# Recognition of a Tax1-binding protein 3 homolog by an antibody Fv

A surface that mixes charged side chains, hydrophobic patches and exposed backbone poses a problem of placement. Polar groups give up water when they are covered, so a binder has to supply partners for them while also fitting its nonpolar groups against the patches in between. The Tax1-binding protein 3 homolog of Caenorhabditis elegans presented such a site, rich in lysine and spread over strands, loops and helices.

The target sequence was: MTAYGHMPGEAIECLSIAVELHKQEVIDAHGQVTIRVGFKIGGGIDQDPTKAPFKYPDSGVYITNVESGSPADVAGLRKHDKILQVNGADFTMMTHDRAVKFIKQSKVLHMLVARADLPPVSLH

The starting antibody Fv was: VH: QVQLQESGPGLVKPSQTLSLTCSFSGFSLEPGIFGVGWIRQPSGKGLEWLAYIDRLDDFYYNPSLKSRLTISKDTSKNQVSLKITSVTAADTAVYFCARMEDDIFDYWGQGTLVTVSS VL: DIQMTQSTSSLSASVGDRVTITCRASQRIEEFLAWYQQKPGKAVKLLIYYGYILGSGVPSRFSGSGSGTDYTLTISSLQQEDFATYFCQQPYGNHFTFGQGTKLEIK

The two are predicted to dock like this:
């Protein structure tokens, strides 16, 4: 049970937001291509929550910061979003290191996130 | 044992580009846990953060120097580099690199002095 | 950017004294504050992170406290090796800032 409405490792039955993030290629002064995303993550099933900067309701992977004007910001990610999936991979039962590896693998991130303060979906 | 060591030119002329290298051991950037940052200290003054590259290979710059800074890494050599263009006497300082975990600088190098002088 | 102010630039104290060093942020930083120790010719050392958590190998005479905008580093019984300069730092934003430093000197 979480404020985000999703149980780790289970099918996504909560309200989720689809985000398509296109990483930005930046050419440095040496002509080398680097890749920019503009967000930071915390969490993972292997992390000690007592040493974390934020107190999230589970051991999921969360967006801990988004730089204004970055690819993450433009794509609609927000601080404290819970990452449910990236490119089809379940992020709710993942170690921090594996989460980083998945995020680094692709130029485009197709993400499903949960956001705590969204209005509930009306099922009238 | 975690160790970081800065290397640089010692002396740089005004208007030139200052190039610094941080060589480290006892950790790797590949696990996706650590970043590396650069901090400087002019003589008799406080610490000024310059730049960092984080665990996702994203990078951030001090906005007061942003147009002059470039940070890069070479994972195969366990190195992170910083370049500062168009240096002036105000860039004279001791330059430190430090390992970063969750935005905290937990291990620092000894620092390297760079003097900008004709 | 968030400004960090250490209003006291230097303090004099004797071995065995209890010493407090203060740091104020220009906005609330949710205990995202680190303390560092600097001695001449030595690498800078992390003492405290997230306001109160001791860094690895840091003696228990060091402690951090505070909330909101006001933070304190305390040394409960000053030792010879504690004479150094102390900096606070906020990692709350994307752009890190340090306090000006407080130098702790022998009285």

All structures and outcomes described here were computed, and none was tested in the laboratory. Residues are numbered sequentially along each chain, not by an antibody numbering scheme. Each mutant was made from, and compared with, the best design up to that point, called the reference.

## CDR-H2 and the target's strands

The first mutant changed heavy-chain aspartate 57 to glutamine and light-chain asparagine 94 to threonine. Predicted affinity for the target was maintained. Heavy-chain Asp57 had formed a salt bridge with target Lys104, which the neutral glutamine only grazed. Light-chain Asn94 had hydrogen-bonded to target Asn65, whereas threonine rested against Asn65 and Glu67. New hydrogen bonds elsewhere, to target His96 and the backbone of Ile41, may have offset these losses. The starting design remained the reference.

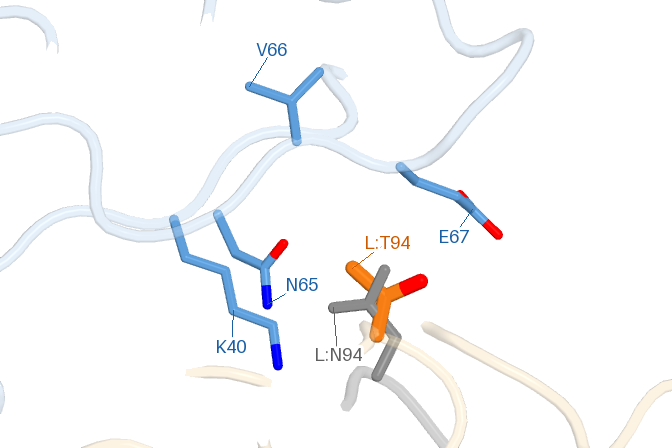
Light-chain asparagine 94 to threonine is shown near target Lys40, Asn65 and Glu67, with the old side chain gray, the new one orange and the target's residues blue. Dashes in these pictures mark polar contacts in a single prediction; some don't hold up in repeat predictions, and the text doesn't count them.

With heavy-chain aspartate 58 changed to glutamate and heavy-chain phenylalanine 59 to lysine, predicted binding was severely impaired. Asp58 had formed a salt bridge with target Arg36 and hydrogen bonds to the backbone of target Val37 and Gly38. Phe59 had lain against target Val26 and bonded to Arg36 through its own backbone. The mutant could not be placed reliably on the target, so its contacts were unknown, and it was set aside.

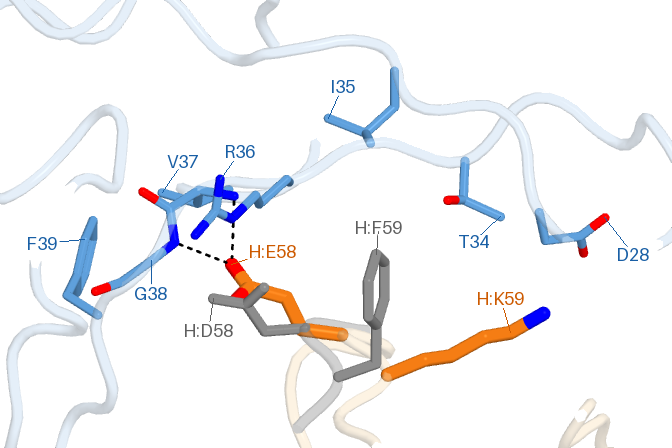
Heavy-chain aspartate 58 to glutamate and phenylalanine 59 to lysine are shown beside target Arg36, Val37 and Gly38.

Heavy-chain aspartate 58 to glutamate was then made alone, and modelled binding deteriorated sharply against the reference. Again no dependable complex emerged, so one added methylene group was enough to do the damage without the lysine. Since the charge was unchanged, the likely cause was geometric: in this background, the longer side chain may have been unable to satisfy target Arg36 and the adjacent backbone together. The reference stayed as it was.

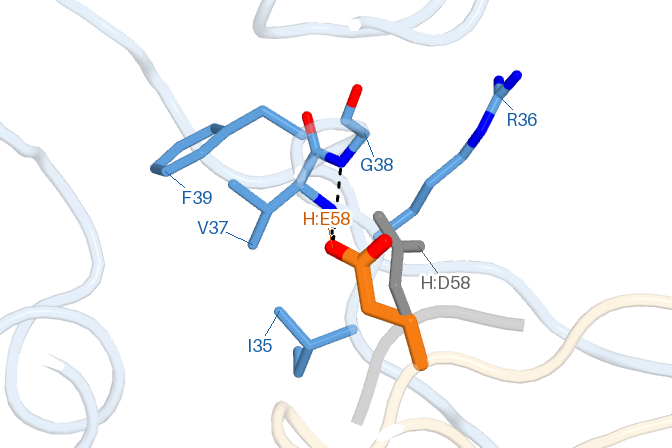
Heavy-chain aspartate 58 to glutamate is shown with the target segment from Ile35 to Phe39.

## The helix face and the proline–phenylalanine patch

The next mutation was heavy-chain glycine 32 to tryptophan, in CDR-H1. Predicted affinity worsened greatly. Gly32 had only brushed Val100 on the target helix, and the mutant had no well-defined binding position. A large indole may not have fitted there, or the loop may have lost a conformation it needed. The mutation was dropped.

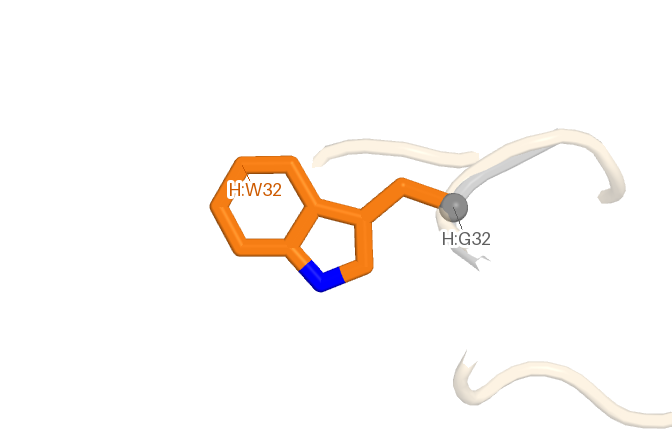
Heavy-chain glycine 32 to tryptophan is shown with the old binder laid onto the new pose and no target residue near enough to draw.

Under heavy-chain arginine 55 to threonine and light-chain tyrosine 50 to methionine, computed binding was strongly impaired. Heavy-chain Arg55 had lain against target His96 and hydrogen-bonded to it, while light-chain Tyr50, in CDR-L2, had covered target Ala52 and Pro53. Two separate parts of the interface were thus altered at once. With no trustworthy structure for the mutant, the loss could not be assigned to either mutation, and neither was kept.

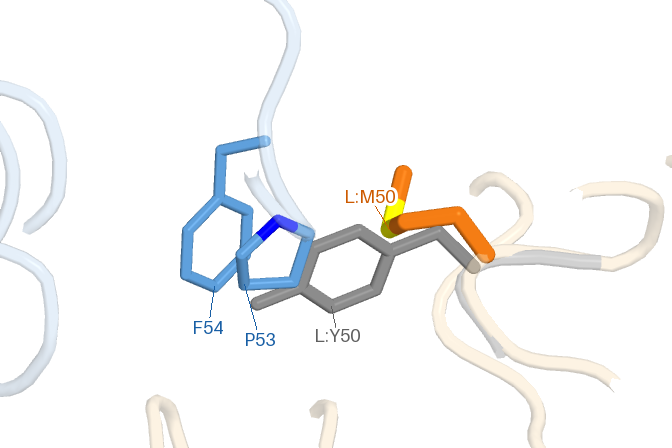
Light-chain tyrosine 50 to methionine is shown near target Pro53 and Phe54, with the old binder superimposed on the new pose.

Heavy-chain leucine 56 to glutamate came together with light-chain phenylalanine 32 to leucine, and predicted binding fell far below that of the reference. Heavy-chain Leu56 had sat among target Phe39, Val100 and Ile103, and light-chain Phe32 against target Pro53 and Phe54. Burying a carboxylate and removing an aromatic ring were both plausible costs, but the mutant's placement was too uncertain to tell them apart. It was discarded.

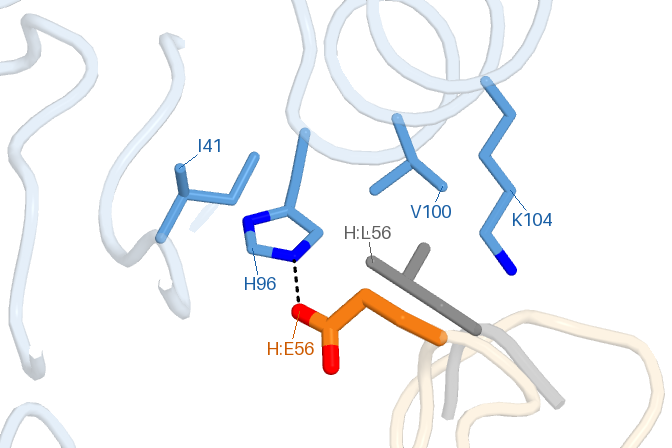
Heavy-chain leucine 56 to glutamate is shown near target Ile41, His96, Val100 and Lys104, with the old binder laid onto the new pose.

## CDR-H1 alongside CDR-H2

Heavy-chain glycine 32 to proline was combined with heavy-chain aspartate 58 to glutamate. Predicted affinity worsened. Pro32 made contact with target Val100 and Lys101. Glu58 kept the hydrogen bonds to the backbone of target Val37 and Gly38, but lacked the salt bridge to Arg36 and lay near the like charge of target Glu67. Heavy-chain Phe59 also lost its hold on target Val26 and Arg36, and heavy-chain Leu56 parted from target Phe39. The new helix contacts apparently did not repay this loosening of CDR-H2, and the reference stood.

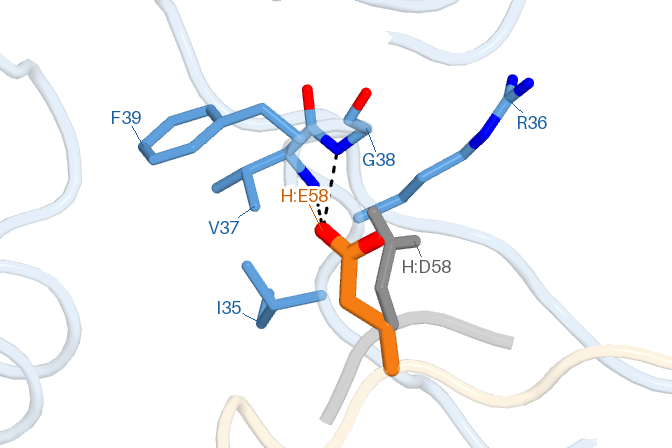
Heavy-chain aspartate 58 to glutamate is shown against target Arg36, Val37 and Gly38.

With heavy-chain proline 31 changed to arginine and heavy-chain arginine 55 to threonine, modelled binding was badly impaired. Pro31 had scarcely reached target Asp97, Arg55 had engaged target His96, and their replacements could not be located with confidence. Both mutants carrying Thr55 had now fared poorly, which suggested that the arginine mattered, although it was never changed alone. The pair was rejected.

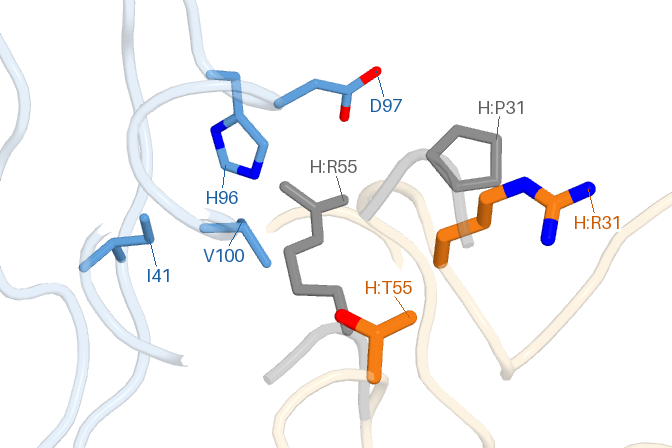
Heavy-chain proline 31 to arginine and arginine 55 to threonine are shown with target Ile41, His96, Asp97 and Val100.

Heavy-chain glycine 32 to asparagine was paired with heavy-chain aspartate 58 to glutamate, and predicted binding improved over the reference. Asn32 settled against target Val100 and hydrogen-bonded to target Lys104. Glu58 retained the bonds to the target backbone, though not the salt bridge to Arg36. Farther away, heavy-chain Thr70 gained a hydrogen bond to target His30, and light-chain Glu30 engaged target Phe54 and His80.

Because Glu58 alone had been so damaging, the rescue could be attributed to Asn32, whose modest size and polar amide seemed to suit the helix face. Whether Glu58 contributed anything remained open, as Asn32 was never tried with Asp58. This double mutant became the reference.

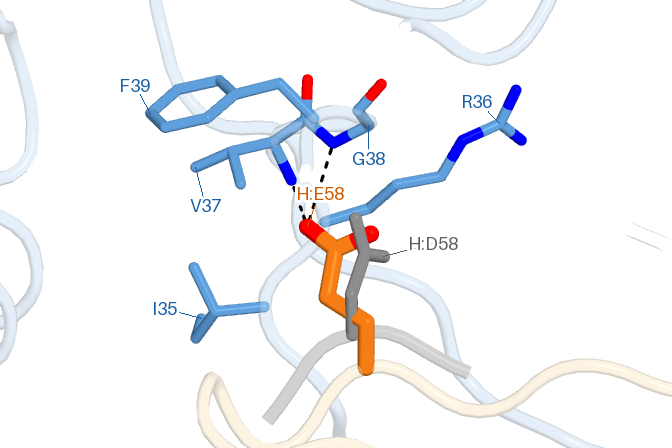
Heavy-chain aspartate 58 to glutamate is shown alongside target Ile35 through Phe39.

## The light-chain framework and the heavy-chain loops

The following mutant changed light-chain tyrosine 49 to glutamine, in the framework. Predicted affinity improved slightly. Both side chains made only glancing contact with target Lys51, so the local contacts did not explain the gain. Elsewhere, heavy-chain Asn32 acquired a hydrogen bond to target Asp97, and heavy-chain Asp102 came against target Pro53. The mutation was carried forward.

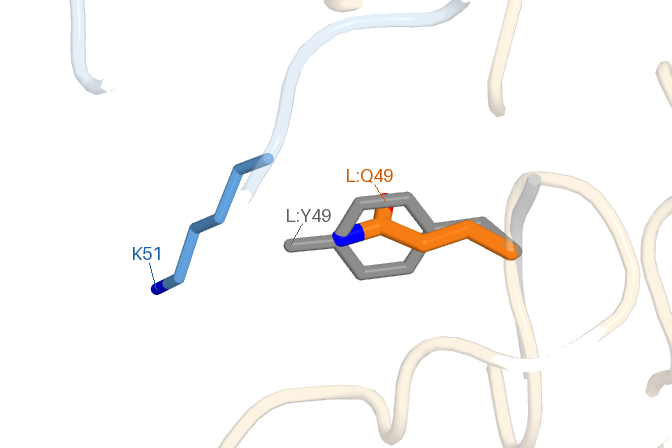
Light-chain tyrosine 49 to glutamine is shown beside target Lys51.

Under heavy-chain proline 31 to tyrosine and heavy-chain glutamate 58 to asparagine, expected binding was greatly impaired. Pro31 had lain at the very edge of contact with target Asp97, while Glu58 had bonded to the backbone of target Val37 and Gly38. No reliable arrangement was found for the mutant. A neutral amide may have been a poorer partner for that backbone than a carboxylate, or losing the proline may have reshaped CDR-H1. Neither mutation was retained.

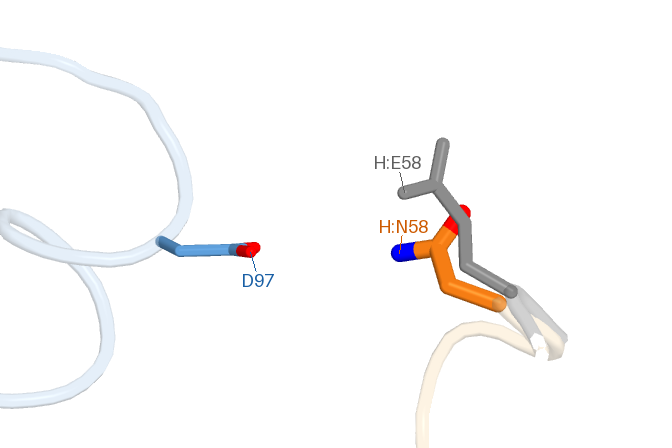
Heavy-chain glutamate 58 to asparagine is shown with target Asp97, the old binder being overlaid on the new pose.

Heavy-chain aspartate 102 to tryptophan, in CDR-H3, was made with light-chain tyrosine 50 to alanine, and computed binding improved over the reference. Asp102 had rested only on target Pro53, but the indole spread across target Gly42, Gly43, Lys51, Ala52 and Pro53. Glycines leave the backbone exposed, offering a surface on which a flat ring can lie. Light-chain Tyr50 had by then covered target Lys51 through Pro53, whereas alanine touched only Pro53. The smaller residue may have made room for the larger, although neither mutation was tested separately. Both entered the reference.

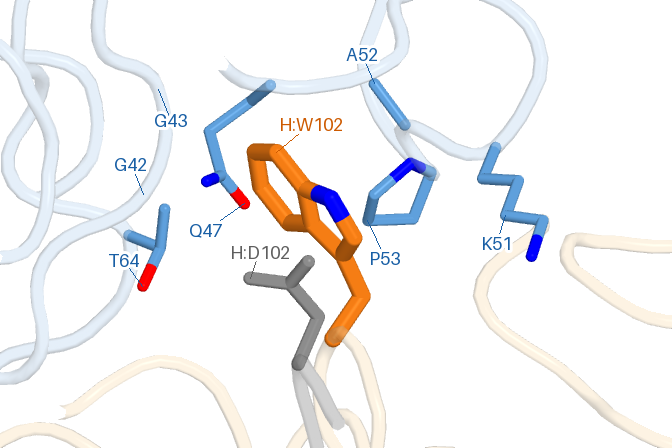
Heavy-chain aspartate 102 to tryptophan is shown with target Gly42, Gly43, Lys51, Ala52 and Pro53.

## The hydrophobic pocket and the light-chain rim

Heavy-chain leucine 56 to aspartate was combined with light-chain isoleucine 53 to arginine. Predicted affinity was about maintained. Heavy-chain Asp56 gave up target Phe39 and Ile103 but hydrogen-bonded to target His96 and the backbone of Ile41. Light-chain Arg53 reached the backbone of target Thr50 and lay along Lys51, where isoleucine had made little contact. Meanwhile, heavy-chain Arg55 lost its hydrogen bond to target His96, and heavy-chain Asp57 its salt bridge to target Lys104. Gains and losses appeared to cancel, and the reference was unchanged.

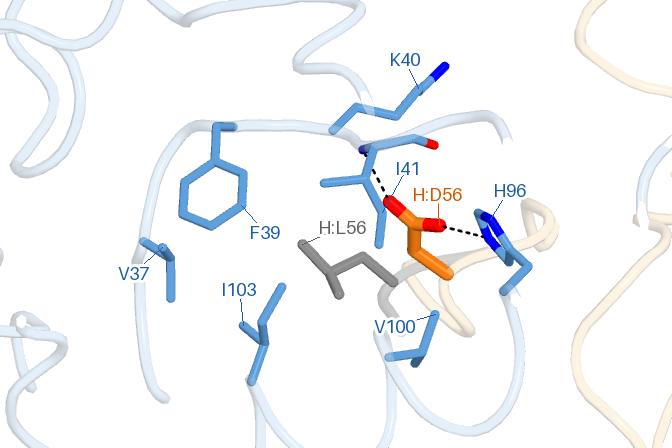
Heavy-chain leucine 56 to aspartate is shown among target Phe39, Ile41, His96, Val100 and Ile103.

With light-chain glutamate 30 changed to tyrosine and light-chain isoleucine 53 to leucine, predicted binding was severely impaired. Glu30 had rested on target Phe54 and hydrogen-bonded to target His80, while Ile53 had merely skirted target Thr50 and Ala52. Loss of the glutamate was therefore the likelier cause, but the mutant gave no credible complex to support that inference. It was not adopted.

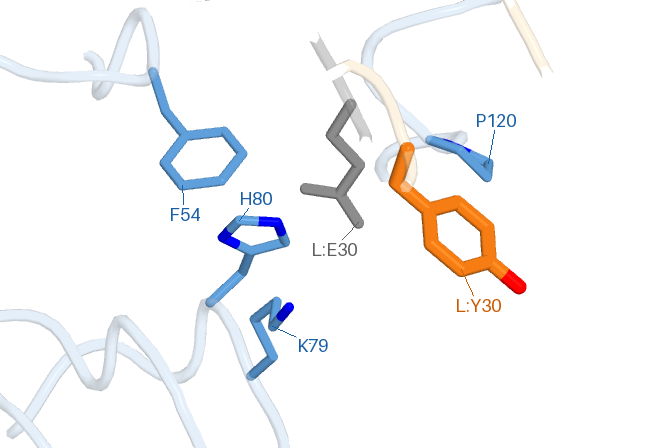
Light-chain glutamate 30 to tyrosine is shown near target Phe54, Lys79 and His80.

## The whole interface

The best design carried heavy-chain Asn32, Glu58 and Trp102 with light-chain Gln49 and Ala50. It was predicted to bind far better than the starting Fv, and its interface was modelled with confidence.

Its sequence was: VH: QVQLQESGPGLVKPSQTLSLTCSFSGFSLEPNIFGVGWIRQPSGKGLEWLAYIDRLDEFYYNPSLKSRLTISKDTSKNQVSLKITSVTAADTAVYFCARMEWDIFDYWGQGTLVTVSS VL: DIQMTQSTSSLSASVGDRVTITCRASQRIEEFLAWYQQKPGKAVKLLIQAGYILGSGVPSRFSGSGSGTDYTLTISSLQQEDFATYFCQQPYGNHFTFGQGTKLEIK

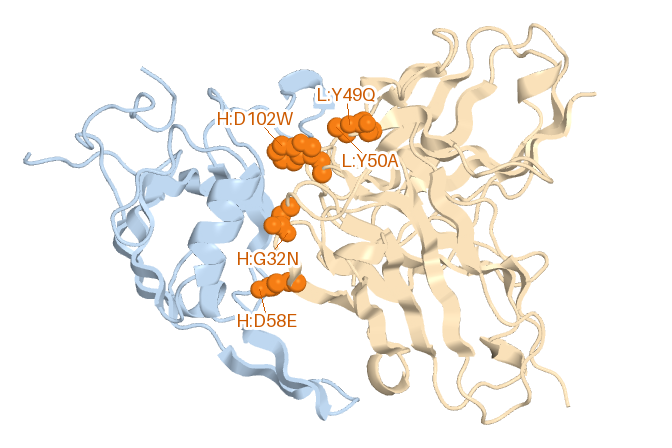
The final complex is shown with the target pale blue, the binder pale orange and the side chains that differ from the start as orange spheres.

The predictions favored a binder that engaged the target's strands, helix and Pro53 patch together. Along the strands, this meant a carboxylate at heavy-chain position 58 facing the backbone of target Val37 and Gly38, with heavy-chain Tyr52, Tyr60 and Asp103, which were never varied, around target Lys40. On the helix, it meant a small polar amide at heavy-chain position 32 and probably arginine at heavy-chain 55. Leucine at heavy-chain 56 suited the hydrophobic pocket, although aspartate was tolerated in a mutant where it found hydrogen-bond partners, and the salt bridge from heavy-chain 57 appeared replaceable. Around target Pro53 and Phe54, the favored set was a broad aromatic at heavy-chain 102 with a small residue at light-chain 50, supported by light-chain Glu30, Phe32 and, marginally, Gln49.

The predictions argued against tryptophan at heavy-chain 32 and against lengthening heavy-chain Asp58 without Asn32 in place. Less certainly, since these came only in pairs, they disfavored neutralizing heavy-chain position 58, shortening heavy-chain Arg55, placing glutamate at heavy-chain 56, and replacing light-chain Glu30 or Phe32.